Student: The site on this target, an EthD domain-containing protein from Agaricales, has a lone arginine, set in a loop, along with helices bearing hydrophobic side chains and lysines. The binder is a nanobody.

The target sequence is: MSLRQDRVRILAFIKKVDSVSKEEFSRYWVEDHSKIFMSMAIAKTNLLKYEQAHTNDAICKVFEGMGMHPPPWDGMATFEAESYEKIFAVFKDEEYLKIVLPDELKFIDRPNCKMLPLDLAPILDRETTE

The starting nanobody is: QVQLQESGGGLEQPGGSLRLSCATSGVPSDKYLTGWYRQAPGKQRELVATFIVDDVIYYADFVEGRFTISRDNAKNTVYLQMNGLRPEDTAVYYCHAWVLGDDSIFFQDYWGQGTQVTVSS

Co-folded model of the target and the binder:
């Protein structure tokens, strides 16, 4: 097995603004912001995957009780495309800058977010049967 | 080298006014955000107001029309006019820029050193 050559990933580590609760952050992100983000034509064209991972506070508390210290992120966003240029084009787009970015400012503490470019090697990937 | 320098902070009474200034230099051509954050003791830094590209302006909800962001592009200066000051506005105010250069693949945040605003209780 080897690293994939057909797509790349950026993982964005998300901090919420102090003014919203984690519950409100998570609800708004998945229920409201996701629709605003997916309204962008360039997101539909360029992205192969957009996925939100919401930090599980109950399990993080269990980890803290075990002496483990989960990083302080409120969530993570996965962006995959055929190239990094295609991902960056989403965030330079006019619709992103004028519509999506102002929406992010309501609930995301953007200066404290981090991005990590990643290459992928799928080792095990099973579908869950419905 | 990017430099941001704030001025204009100080002590005010409730209901008073202050005008903050931020002189910018060395900022790349593509400035996507330029504005103001604040940090009160024991709190996270929070957005106050910012220009977004093409002169779109965002204000945080707590501003409630009391603050006005403006800029003078010829002087590379951004201003925050703060009216109707409240004790809750007491914080260090930071000038902020978020920039993507022509050849850059990473956005960068730039901060000033901050200016203290104190509103007596």
């Amino acid at each position: 097995m080897s690293l994939r050559q057909d797509r790349v990933r950026i993982l964005a580590f998300i901090k919420k603004v102090d003014s919203v609760s984690k519950e409100e952050f998570s609800r708004y992100w998945v229920e409201d912001h996701s629709k605003i983000f997916m309204s962008m034509a360039i997101a539909k064209t360029n992205l192969l995957k957009y996925e939100q991972a919401h930090t599980n506070d109950a399990i993080c508390k269990v980890f803290e009780g075990m002496g483990m210290h989960p990083p302080p992120w409120d969530g993570m966003a996965t962006f995959e495309a055929e190239s990094y240029e295609k991902i960056f084009a989403v965030f330079k787009d006019e619709e992103y800058l004028k519509i999506v970015l102002p929406d992010e400012l309501k609930f995301i503490d953007r200066p404290n977010c981090k991005m990590l470019p990643l290459d992928l090697a799928p080792i095990l990937d099973r579908e869950t049967t419905e | 080298q990017v430099q941001l320098q704030e001025s204009g902070g100080g002590l005010e009474q409730p209901g008073g006014s202050l005008r903050l200034s931020c002189a910018t230099s060395g900022v790349p051509s593509d400035k996507y955000l330029t504005g103001w954050y604040r940090q009160a003791p024991g709190k996270q830094r929070e957005l106050v107001a910012t220009f977004i590209v093409d002169d779109v302006i965002y204000y945080a909800d707590f501003v409630e029309g009391r603050f006005t962001i403006s800029r003078d592009n010829a002087k590379n200066t951004v201003y925050l006019q703060m009216n109707g000051l409240r004790p809750e506005d007491t914080a260090v105010y930071y000038c902020h820029a978020w920039v993507l250069g022509d050849d850059s693949i990473f956005f960068q945040d730039y901060w000033g050193q901050g200016t203290q605003v104190t509103v007596s209780s």

How should I read the candidates?

Tutor: Every structure and outcome here is a computed prediction, with no measured affinity behind it. Each candidate is one edit to the template, meaning the best design so far, and is compared with it. Numbering runs sequentially along each chain and follows no antibody scheme.

Student: True or false: F107->Y, in CDR3, would boost the binder's affinity for the target.

Tutor: True, predicted affinity goes up, and this candidate becomes the template. F107 rests against the target's F91, whereas the tyrosine lies against K92 and the binder's F106 takes over F91. The binder's Y58, W98 and L100 lose their contacts with the target's K106, R110 and K92, respectively. Tyrosine keeps the ring and adds a hydroxyl, which may suit a partly polar spot, though the contacts alone don't explain the gain.

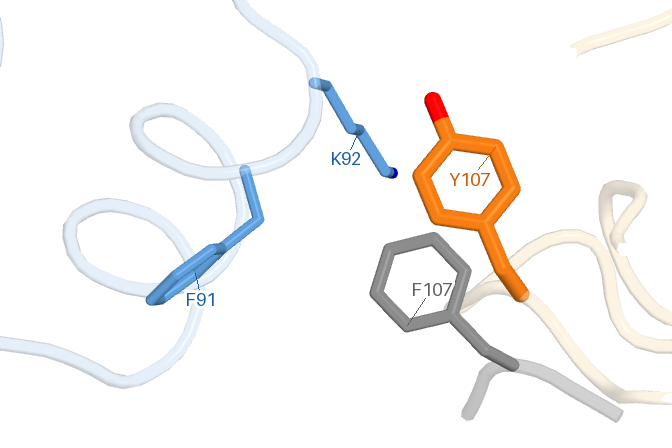
F107->Y beside the target's F91 and K92, with the old side chain in gray, the new one in orange and target residues in blue. Dashes in these pictures mark polar contacts in a single prediction; only those that persist from model to model count as bonds in the text.

Student: How does Y107->T alter the way the binder recognises the target?

Tutor: Predicted recognition worsens sharply, so Y107 stays. Threonine gives up the contact with the target's K92 and finds no lasting partner. The binder shifts, with its Y58 now meeting the target's K106 and hydrogen bonding to the L105 backbone, and its W98 meeting the target's L101. A short, branched side chain probably cannot span the gap that either aromatic ring fills.

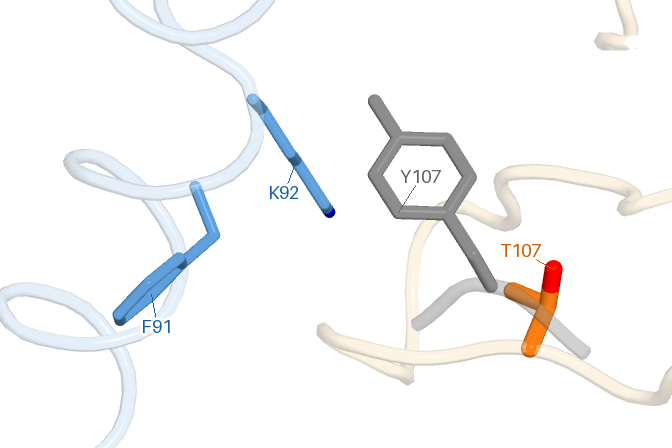
Y107->T beside the target's F91 and K92.

Student: With V53->S, in CDR2, does the binder become less sticky toward the target?

Tutor: Yes, it is predicted to be far less sticky. V53 nestles against the target's L97 and K98, while the serine candidate cannot be placed reliably. Leucine and the hydrocarbon stem of lysine offer a greasy surface, which a small polar side chain presumably covers poorly.

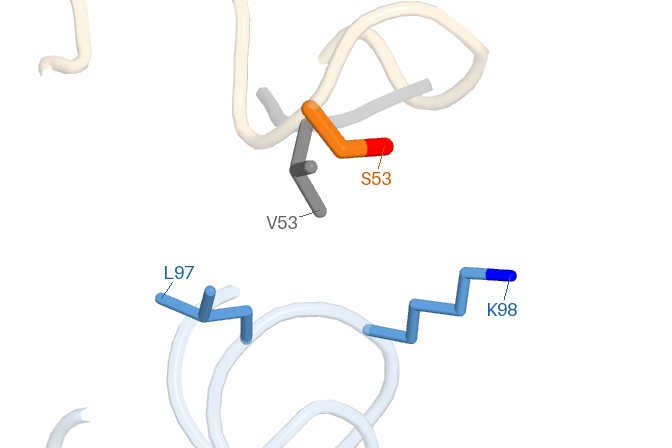
V53->S with the target's L97 and K98.

Student: With W98->E, in CDR3, is binding tightened or loosened?

Tutor: Tightened, by the look of the prediction, and the template now carries F107->Y/W98->E. The tryptophan leans on the target's L97, whereas glutamate forms a salt bridge with R110, that lone arginine. The binder's Y58 regains the target's K106, although its F106 comes away from F88 and F91 and its Y107 from K92. Pairing opposite charges appears to outweigh the lost packing.

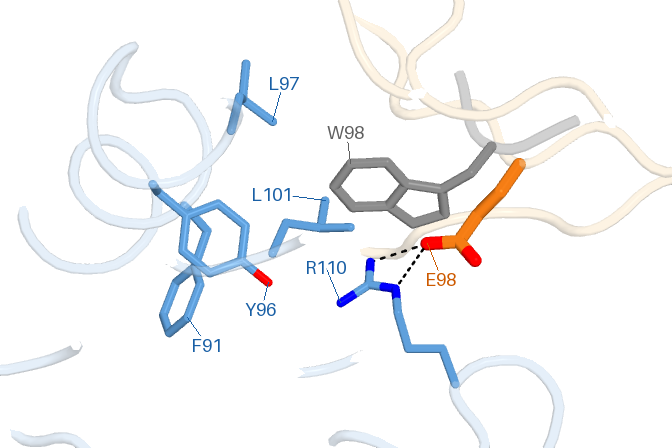
W98->E among the target's F91, Y96, L97, L101 and R110.

Student: What happens to binding in the F106->W candidate?

Tutor: It is expected to stay put, so the template keeps F106. This CDR3 phenylalanine lies on the target's strand residues M115 and P117. Tryptophan keeps M115 but exchanges P117 for the helical F88 and F91, which looks like an even trade of hydrophobic surfaces.

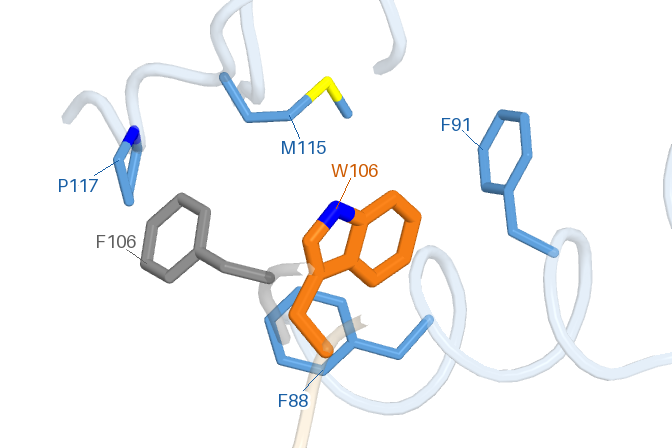
F106->W with the target's F88, F91, M115 and P117.

Student: Verdict on I105->V, next door in CDR3?

Tutor: Neutral, as computed, and it is not carried forward. Isoleucine touches the target's F88 and P117, while valine, one carbon smaller, reaches only F88. The contact with P117 from this position seems dispensable.

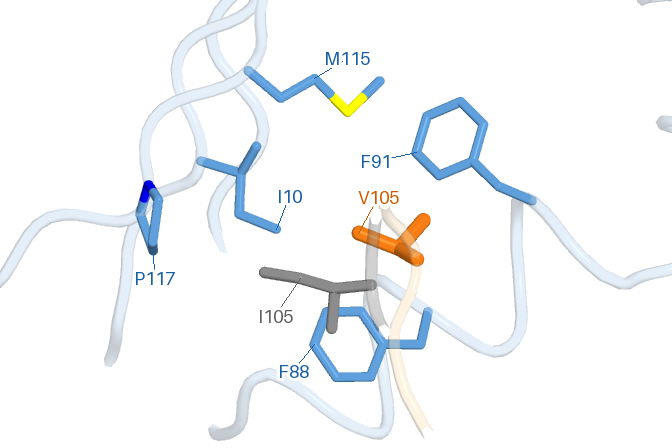
I105->V among the target's I10, F88, F91, M115 and P117.

Student: True or false: I105->P would raise affinity.

Tutor: False; modelled affinity stays level, and I105 remains. Like valine, proline holds on to the target's F88 and lets go of P117. Its ring also restricts the backbone, which the loop apparently tolerates here. All three side chains offer F88 a nonpolar surface, and that may be enough.

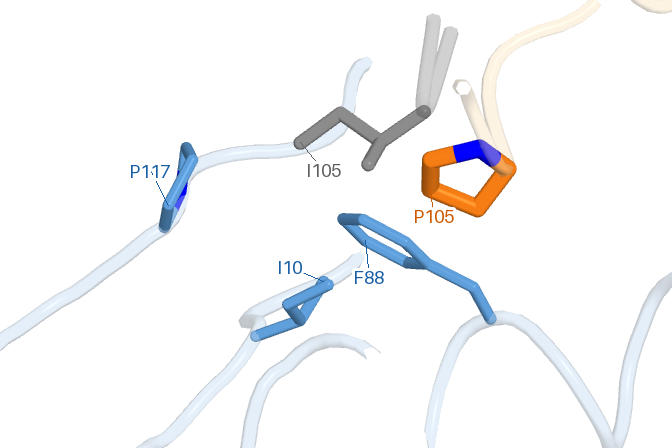
I105->P with the target's I10, F88 and P117.

Student: How does V56->I, in CDR2, affect recognition?

Tutor: Predicted recognition is unchanged, as is the template. Valine only grazes the target's K98 and P102, and the longer isoleucine settles against K98. A little more packing at what is probably the rim of the interface seems to count for little.

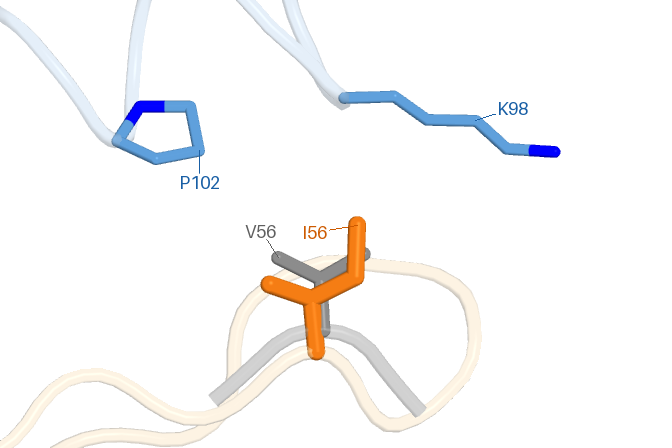
V56->I beside the target's K98 and P102.

Student: Does F106->D make the binder less sticky?

Tutor: No, it is computed to be about equally sticky, and the template stands. The ring's packing on the target's M115 and P117 gives way to a faint brush of aspartate against M115. Since a small charged residue can replace a large hydrophobic one, this position probably bears little of the load.

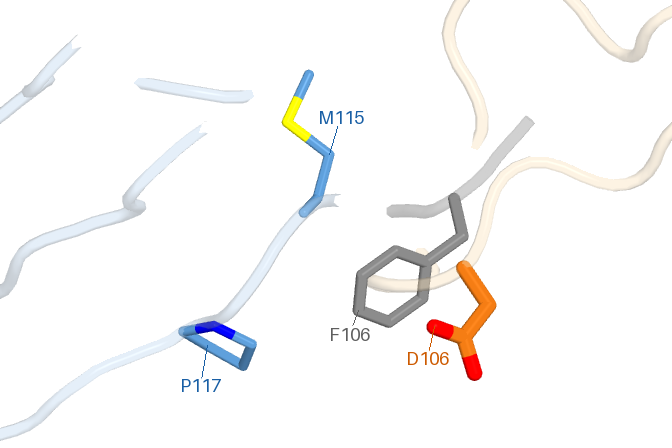
F106->D beside the target's M115 and P117.

Student: Does L33->F, in CDR1, tighten or loosen binding?

Tutor: It loosens it, going by the prediction, so L33 stays. Leucine sits against the target's L101. Phenylalanine keeps that contact and adds L97, while the binder's F106 picks up the target's F88. Those additions don't explain the decline, though the rigid ring may fit this space less comfortably than leucine.

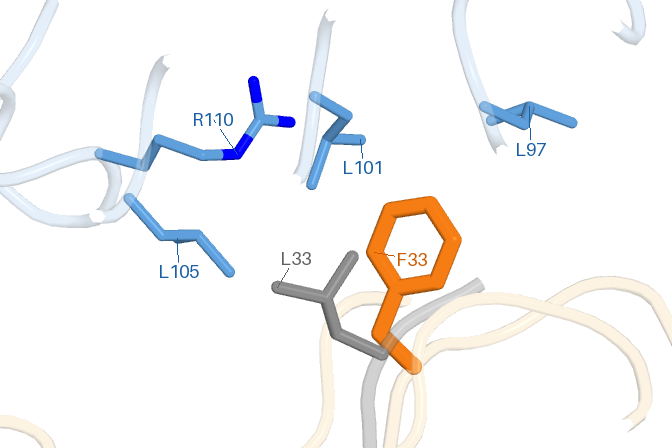
L33->F among the target's L97, L101, L105 and R110.

Student: What happens to binding with D54->W, in CDR2?

Tutor: It is predicted to fall steeply, and the edit is dropped. D54 forms a salt bridge with the target's K98. With tryptophan there is no trustworthy arrangement of the complex, so no new contacts can be read. Losing the charge pair is a plausible cause, and the added bulk could contribute too.

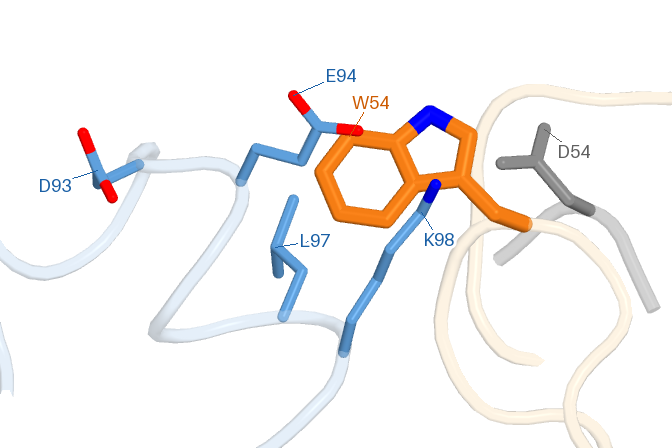
D54->W, laid onto the template's pose, with the target's D93, E94, L97 and K98.

Student: Verdict on the binder's E98->D?

Tutor: Detrimental in the prediction, so the template keeps glutamate. Both acids form a salt bridge with the target's R110, so the contacts don't account for the difference. Aspartate is one methylene shorter and may reach the arginine with poorer geometry.

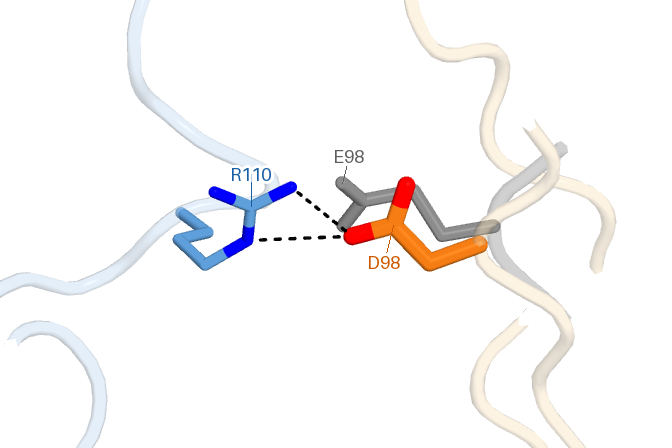
E98->D beside the target's R110.

Student: True or false: E98->P would boost affinity.

Tutor: False; computed affinity goes down a long way, and glutamate again stays. Proline has no charge to pair with the target's R110, and the binder's placement becomes uncertain. The earlier designs with tryptophan here dock without that bridge, so proline may also disturb the backbone at the base of CDR3.

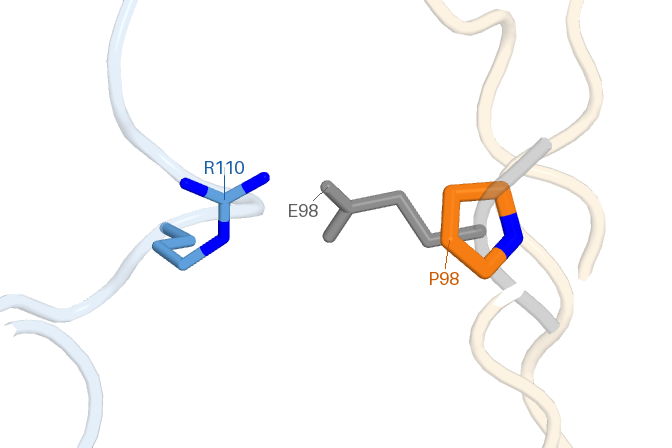
E98->P beside the target's R110.

Student: How does Y32->Q, in CDR1, change recognition?

Tutor: Modelled recognition is much the same, and Y32 is kept. In the template the tyrosine has no consistent contact with the target, and glutamine merely skims the target's L97. There seems to be little here to lose or gain with this swap.

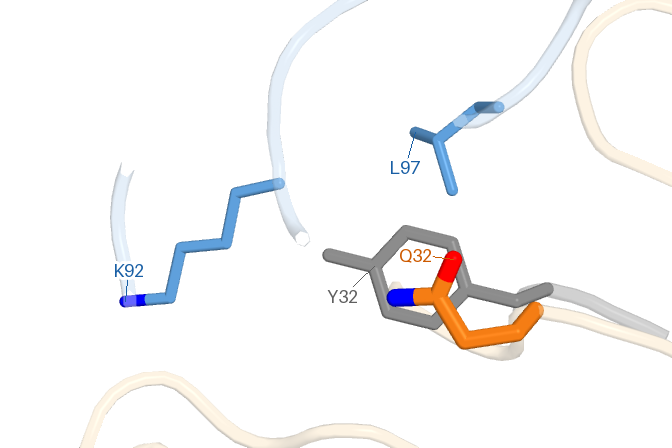
Y32->Q with the target's K92 and L97.

Student: With F106->I, is the binder less sticky?

Tutor: No, it is predicted to be about as sticky, and the template is unchanged. Isoleucine only just reaches the target's M115, where phenylalanine covers M115 and P117. The binder's framework Q44 also parts from the target's D18. As with tryptophan and aspartate, the result suggests a permissive position.

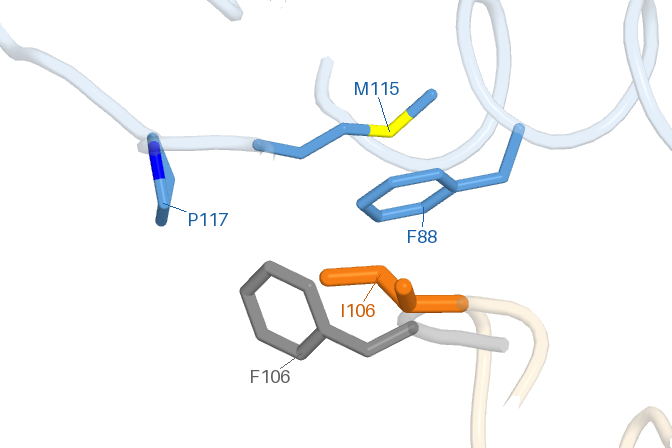
F106->I with the target's F88, M115 and P117.

Student: With V56->Q, is binding tightened or loosened?

Tutor: Seemingly neither, as modelled, so V56 remains. In place of valine's glancing touch on the target's K98 and P102, glutamine hydrogen bonds to the K98 backbone. The binder's D54 also packs against that lysine, but its I52 loses the target's L101. The gains and the loss may cancel, and a hydrogen bond near solvent often adds little because water competes for it.

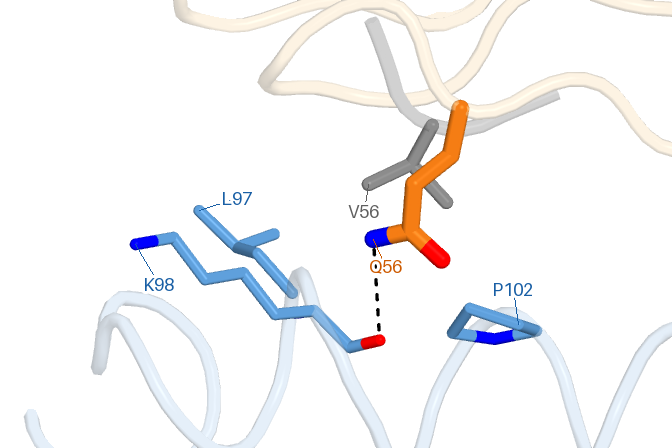
V56->Q with the target's L97, K98 and P102.

Student: Which design comes out best overall?

Tutor: The one carrying F107->Y/W98->E. It is predicted to bind far better than the starting nanobody, and its interface is modelled with confidence.

Its sequence is: QVQLQESGGGLEQPGGSLRLSCATSGVPSDKYLTGWYRQAPGKQRELVATFIVDDVIYYADFVEGRFTISRDNAKNTVYLQMNGLRPEDTAVYYCHAEVLGDDSIFYQDYWGQGTQVTVSS

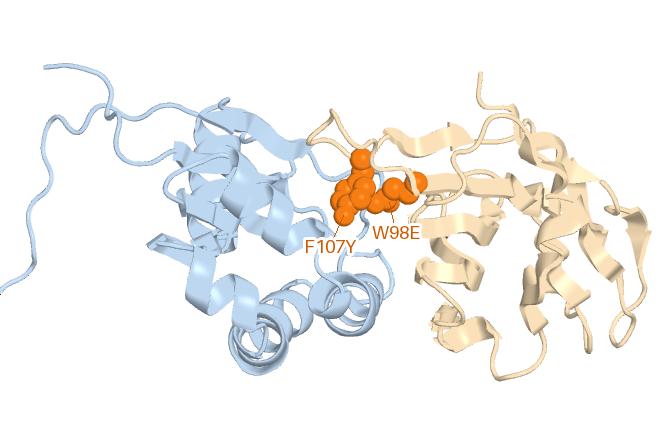
The whole final complex, with the target in pale blue, the binder in pale orange and the side chains of F107->Y/W98->E as orange spheres.

Student: So what does this target want from a binder?

Tutor: The predictions favor hydrophobic cover for its helical surface, with acids facing its positive charges. Glutamate at binder position 98 pairs with the target's R110, and aspartate at 54 with the target's K98. Position 107 does best with an aromatic ring, preferably tyrosine, which in the final design hydrogen bonds to the backbone of the target's F91. Modest aliphatic side chains suit the helical surface, with the binder's V53 on the target's L97 and K98, and its L33 on L101.

The binder's L47, I52 and Y58 also gather around the target's L105, and its Y37, D109 and W111 around P111, but no candidate tests them. Binder positions 32, 56, 105 and 106 accept the edits tried without a predicted gain. The predictions argue against threonine at 107, serine at 53, bulky rings at 33 or 54, and shortening the glutamate at 98 or replacing it with proline. Added contacts alone are no sign of tighter predicted binding.